# Designing a minibinder for a Methanomicrobiales fasciclin domain

The site on this fasciclin domain-containing protein from Methanomicrobiales mixes exposed leucines, methionines and aromatic rings with aspartates, lysine and arginines. A binder has to cover the greasy surface while accommodating charges of both signs.

Target sequence: MKNIIETLEDSENLSVFLDLIRMAGMEPMLRERGPFTVFVPTDEAFLRVEKERMDEIRRDADKLLLIVSYHVVPGILTSEDLRSVAAVRSSLGTGIVVRSSDRGITVNSVPIVEADAFCTNGICHAIASALVPPAIEIVTP

The starting design is a three-helix minibinder of 65 residues: SAAERMLLLLRVIMEVGAEKYKAEKGRPPRSPEGLLMHRLDNSEFLRAVMREARRRAAEIEAAAQ

Backbone model:
């Protein structure tokens, strides 16, 4: 059985995000520690991002770390676990909104396109777009 | 290890973010980590948090040697 990094390496369609993980310095953590749930944007998700925008992100180590970290959730959350919750917390403690229906599961309104890739130290879910945090809640003090 | 250093850095980022928000607003944020993600385009706040967090994490790591 493969760890999270090996699982991404063996996938033909998850290479862009794996590259971002490595550039962010997150590879040792995701290879050696856990358990983690990782929401992995597919390579198709990145086709809609302009090359110049991608290059800007790759050169900004601070933003890159925060973006990659937002996709990593402590613990193991299967698709069945995700159907039972309204939100989960990323490794930075930020909320990721979960919706589920007969049509599938979304995280921050992004569809999970291939769920439940089990790893030795966690689980990966392929998603259709990179995650964007929700707006700050205005109603509470 | 490199894995442990990253886990430490992420924790310190959350702590520094909360501290700087509290200094600015006079109260702790409801979600300090979410505030950082919503301010990705606010280079001044982000840079201040990341600079301090990297410095503090390096100090903690050095003290543990």
């Amino acid at each position: 059985m493969k760890n999270i990094i090996e699982t991404l390496e063996d996938s033909e369609n998850l290479s862009v995000f794996l590259d971002l993980i490595r550039m962010a310095g997150m590879e040792p953590m995701l290879r050696e520690r856990g358990p983690f749930t990782v929401f992995v944007p597919t390579d198709e998700a990145f086709l809609r991002v302009e090359k110049e925008r991608m290059d800007e992100i790759r050169r900004d180590a601070d933003k890159l770390l925060l973006i990659v970290s937002y996709h990593v959730v402590p613990g193991i959350l299967t698709s069945e676990d995700l159907r039972s919750v309204a939100a989960v917390r990323s490794s930075l403690g930020t909320g990721i909104v979960v919706r589920s229906s007969d049509r599938g599961i979304t995280v921050n309104s992004v569809p999970i396109v291939e769920a439940d890739a089990f790893c030795t130290n966690g689980i990966c879910h392929a998603i259709a777009s990179a995650l964007v945090p929700p707006a700050i809640e205005i109603v509470t003090p | 290890s490199a894995a442990e250093r990253m886990l430490l850095l992420l924790r310190v980022i959350m702590e520094v973010g909360a501290e700087k928000y509290k200094a600015e607003k006079g109260r702790p944020p409801r979600s300090p980590e979410g505030l950082l993600m919503h301010r990705l385009d606010n280079s001044e706040f982000l840079r201040a948090v990341m600079r301090e967090a990297r410095r503090r994490a390096a100090e903690i790591e050095a003290a543990a040697q």

All structures and binding outcomes here are computed, not measured. Each mutant is made from the best design so far, the incumbent, and compared with it.

## L10F and R47A

Binder L10 rests on target M29 and L65, while binder R47 forms salt bridges with target D60 and D62. The mutant is predicted to perform worse than the incumbent. F10 additionally reaches target M26, S69, S91 and L92, but A47 holds nothing, so the lost charge pairing probably outweighs the wider packing.

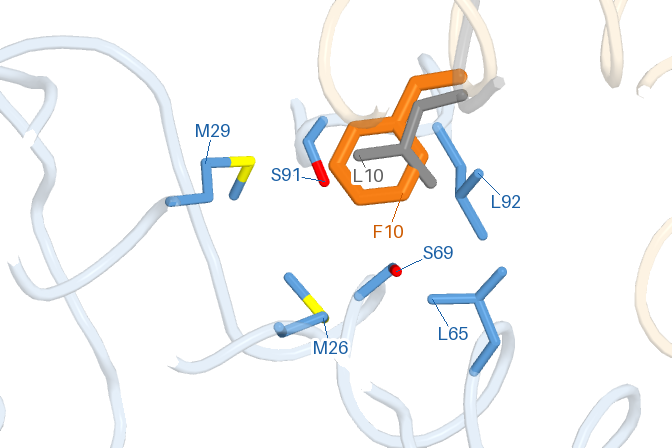
L10F near target M26, M29, L65 and L92, with the old side chain gray, the new one orange and target residues blue. Dashes in these pictures mark polar contacts in a single prediction; the discussion ignores those that don't recur across predictions.

## R30H and E33K

Binder R30, in a loop, hydrogen-bonds to target T140, and binder E33 lies against target G93 and T94. The model leaves affinity about where it was. H30 has no lasting partner and K33 only grazes T94, suggesting that the original contacts contribute little here.

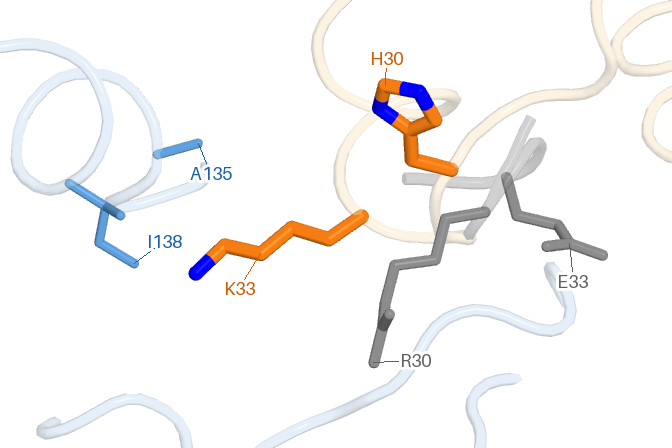
E33K and R30H near target A135 and I138, with the old binder laid onto the new pose.

## S1G and R54K

Binder S1 makes no stable target contact, and R54 in helix 3 pairs with target D62. This mutant is a better predicted binder and becomes the incumbent. K54 keeps the salt bridge and G1 remains free, so the contacts do not explain the gain.

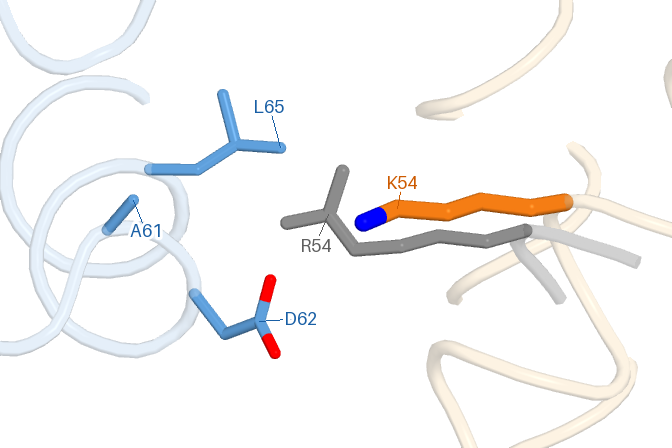
R54K beside target A61, D62 and L65.

## R30K and A57S

In the incumbent, neither R30 nor A57 consistently touches the target. With both edits in place, modelled binding roughly matches the incumbent's. The replacements also find no partner, as expected of positions outside the interface.

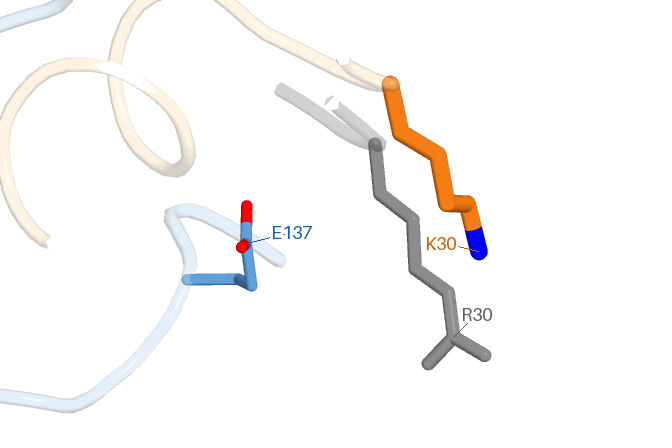
R30K near target E137.

## L7Y and K54R

Binder L7 sits against target M29 and R33, and binder K54 pairs with target D62. The mutant performs worse in the prediction. Y7 retains only M29. R54 still pairs with D62 and binder S43 gains a hydrogen bond to target K63, but binder R47 loses both salt bridges, a plausible source of the decline.

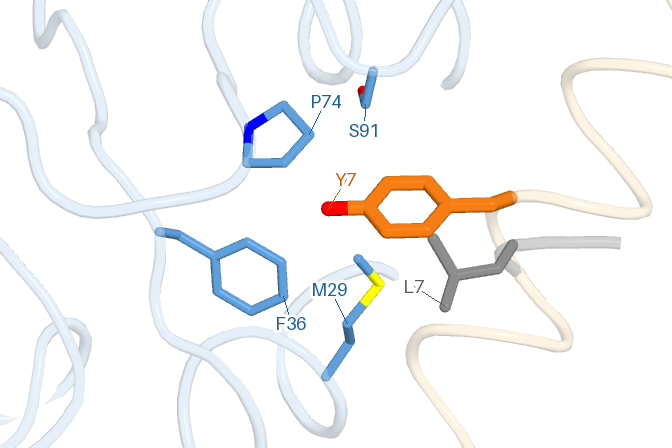
L7Y among target M29, F36, P74 and S91, with the old binder laid onto the new pose.

## M14Y and S43Q

Binder M14 leans on target L92, and binder S43 brushes target K63. The model suggests lower affinity than before. Y14 hardly meets L92, and Q43 only skims target D60. A rigid ring may follow the leucine less well than flexible methionine, though neither edit is tested alone.

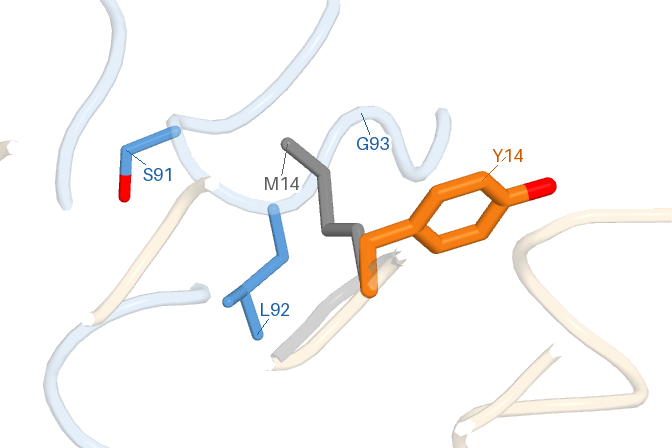
M14Y beside target S91, L92 and G93.

## M14T and M50R

The binder's M14 and M50 contact target L92 and D62, respectively. The mutant is a far worse predicted binder than the incumbent. Short T14 scarcely reaches L92. R50 pairs with target D62, touches L65 and hydrogen-bonds to the A61 backbone, while binder R47 and K54 lose their salt bridges. The added arginine may displace the aspartates' existing partners.

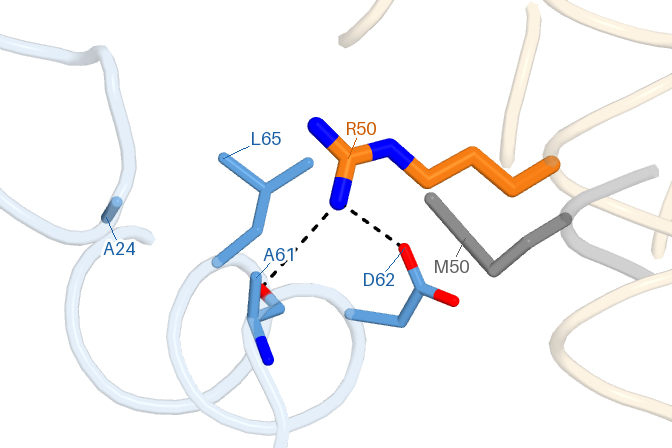
M50R among target A24, A61, D62 and L65.

## L36A and L40P

In helix 2, binder L36 nestles among target L66, Y70, L92, T94 and P133. Binder L40 touches target L66 and K63, with a backbone hydrogen bond to the latter. With these edits, predicted binding falls far below the incumbent's. Neither new residue holds the target, and the pose shifts. Alanine probably leaves a hydrophobic hollow empty, and proline may distort the helix.

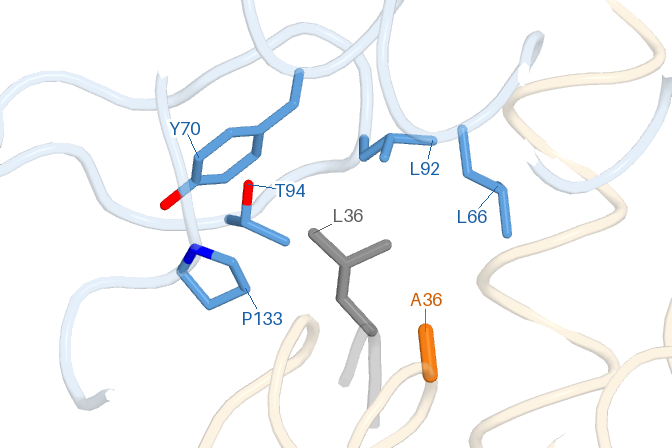
L36A among target L66, Y70, L92, T94 and P133.

## L7Y and R39L

Binder L7 contacts target M29 and R33, and binder R39 lies on target L66. The mutant is predicted to perform better, and both edits carry forward. Y7 moves onto target F36, L39 keeps L66, and binder L10 gains target S69 and L92. Leucine plausibly suits the nonpolar L66 better than arginine does. Since L7Y also appears in a losing pair, tyrosine cannot take the credit alone.

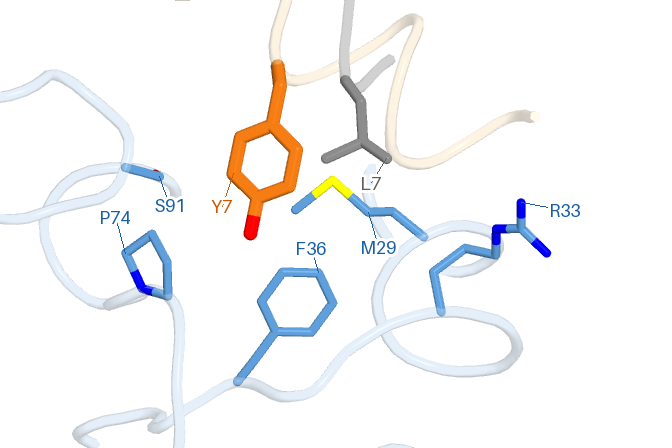
L7Y among target M29, R33, F36, P74 and S91.

## L46F and K54R

Binder L46 lies across target D62 and K63, and binder K54 pairs with D62. Modelled affinity ends up lower than before. F46 adds target L66 and R54 keeps its bridge, but binder R47 loses both aspartates. The larger ring may disturb its neighbour's pairing.

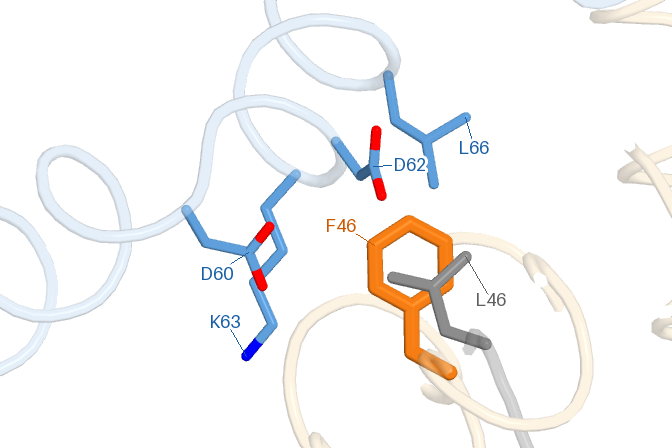
L46F beside target D60, D62, K63 and L66.

## R30K and K54R

Binder R30 has no regular partner, while binder K54 bridges to target D62. The mutant is about as good a predicted binder as the incumbent. K30 grazes target E137 and R54 preserves the bridge, suggesting that either positive side chain serves at position 54.

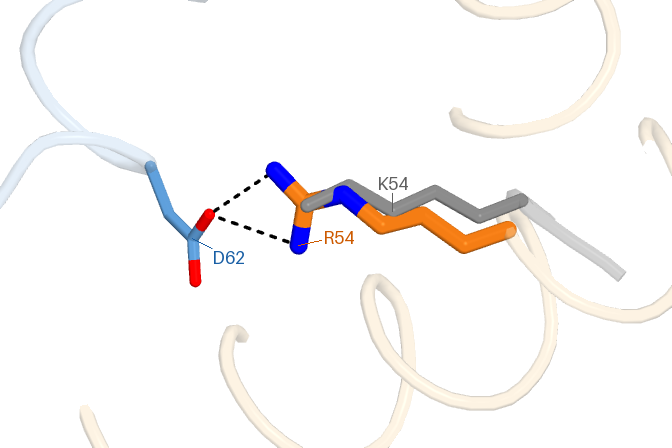
K54R beside target D62.

## E24K and R30K

Binder E24 and R30 both lack stable target contacts. With lysine at each, the design is expected to match the incumbent. K24 stays free, and K30 meets target T140, apparently too peripheral a contact to matter.

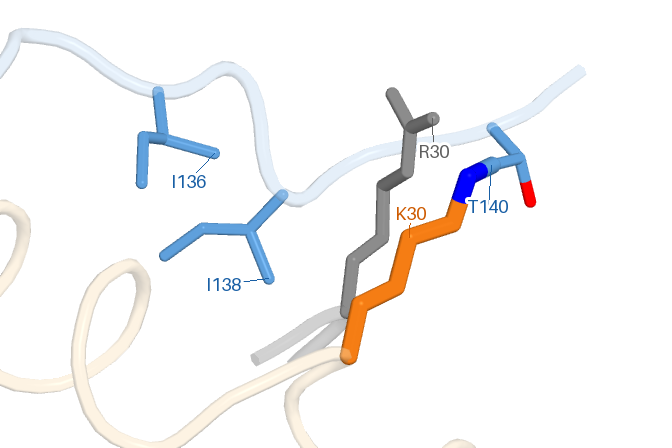
R30K near target I136, I138 and T140.

## A48P and E61L

Binder A48 and E61 lie in helix 3, off the interface. Predicted performance is on par with the incumbent. Neither replacement engages the target. Binder R47 loses target D62 and binder E33 loses target I138, losses the model seems to tolerate.

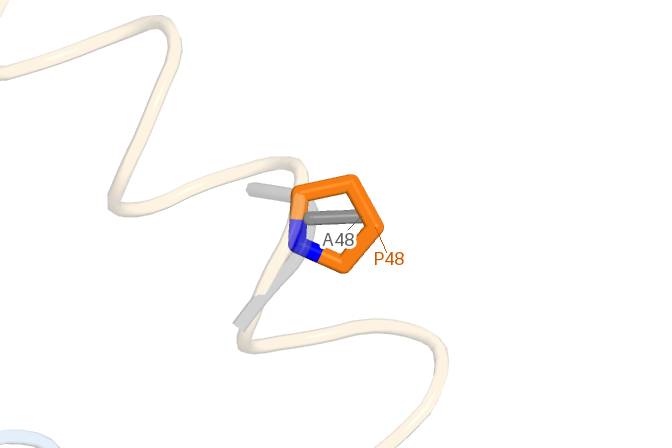
A48P, with no target residue close enough to draw.

## Y7W and L39W

Binder Y7 rests on target F36, and binder L39 on target L66. The model puts affinity far lower than before. W7 adds target M29 and S91, and W39 keeps L66, but binder L40 loses L66 and binder R47 loses target D60. The bulky rings may unsettle the surrounding packing, and either could be responsible.

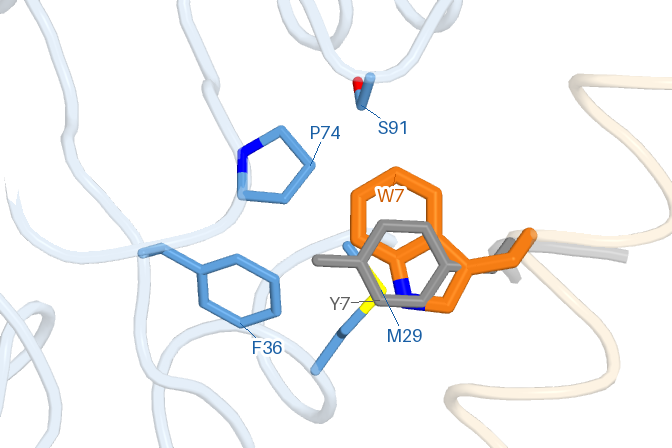
Y7W among target M29, F36, P74 and S91.

## A3M and M37W

Binder A3 touches target R33, and binder M37 touches target P133. The mutant is computed to bind about as well as the incumbent. M3 adds target G34 and F36, and W37 adds target V132, while binder Y7 loses F36. The gains and the loss may cancel.

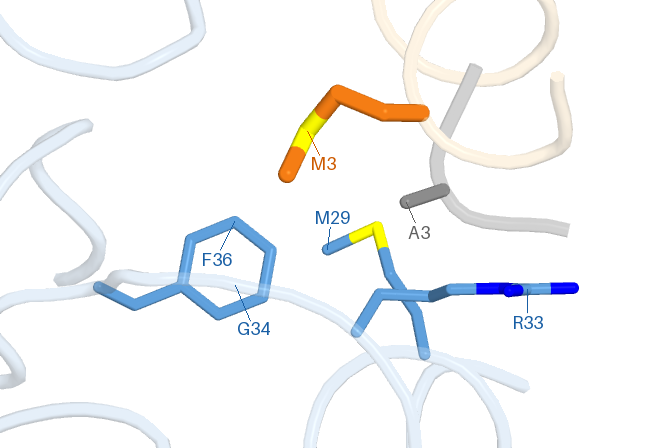
A3M beside target M29, R33, G34 and F36.

## E33A and L36I

Binder E33 now pairs with target R89, hydrogen-bonds to the G95 backbone and touches T94 and I138. Binder L36 occupies the hollow beside target L66 and Y70. With these edits, the design underperforms the incumbent in the model. A33 loses the polar bonds, and I36 keeps target L92, T94 and P133 but misses L66 and Y70. Either the missing carboxylate or isoleucine's branching near the backbone could explain this.

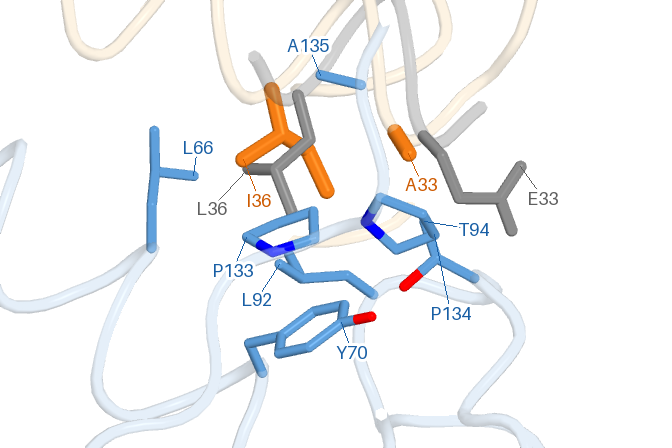
L36I and E33A near target L66, Y70, L92, T94 and P133.

## Y7S and L10F

Binder Y7 meets target F36, while binder L10 covers target L65, S69, S91 and L92. The mutant's predicted performance is level with the incumbent's. S7 loses contact, and F10 extends to target M26 and M29, so extra packing at one position may offset the loss at the other.

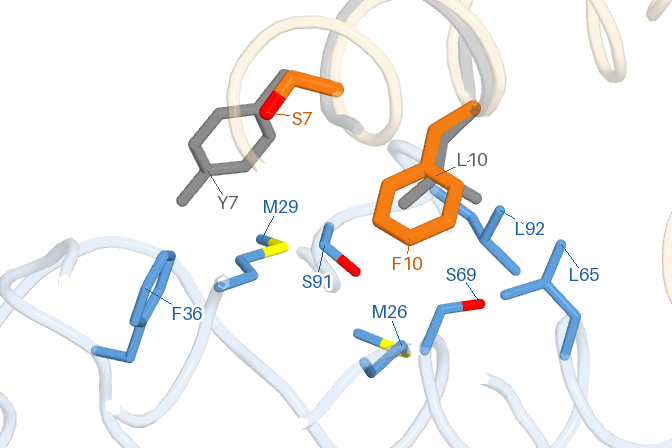
L10F and Y7S near target M26, M29, F36, L65 and L92.

## A3D and S43W

Binder A3 touches target R33, and binder S43 hydrogen-bonds to target K63. Computed affinity stays about where it was. D3 forms a salt bridge with R33 and touches target M29, while W43 finds no partner. One polar contact appears to be traded for another.

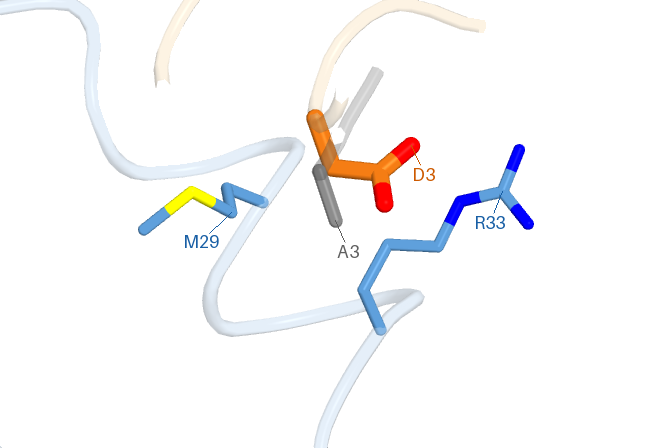
A3D beside target M29 and R33.

## The final design and what the target wants

The best design carries S1G, L7Y, R39L and R54K, and is predicted to bind far better than the start, with a confidently modelled interface.

Final sequence: GAAERMYLLLRVIMEVGAEKYKAEKGRPPRSPEGLLMHLLDNSEFLRAVMREAKRRAAEIEAAAQ

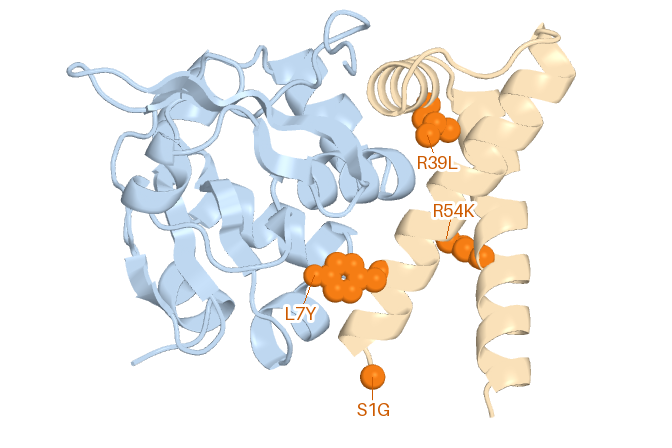
The final complex, with the target pale blue, the binder pale orange and side chains that differ from the start as orange spheres.

The predictions favor medium-sized hydrophobic side chains at the centre. Binder L36 fills the hollow formed by target L66, Y70, L92, T94 and P133, with binder L39 and L40 also covering L66. In helix 1, M6, Y7 and L10 cover the target patch around M29, F36 and L65, and methionine remains the safer choice at position 14.

Around this centre, the predictions favor complementary charge: binder E4 facing target R33, binder E33 facing target R89, and lysine or arginine at position 54 facing target D62. Binder R47 looks especially worth preserving, since every mutant that loses its bridges to both target D60 and D62 has weaker predicted binding.

The combinations to avoid are alanine at binder position 36 with proline at 40, tryptophans at 7 and 39, and threonine at 14 with arginine at 50. In these models, new contacts bring no net gain when they come at the expense of the central packing or the established salt bridges.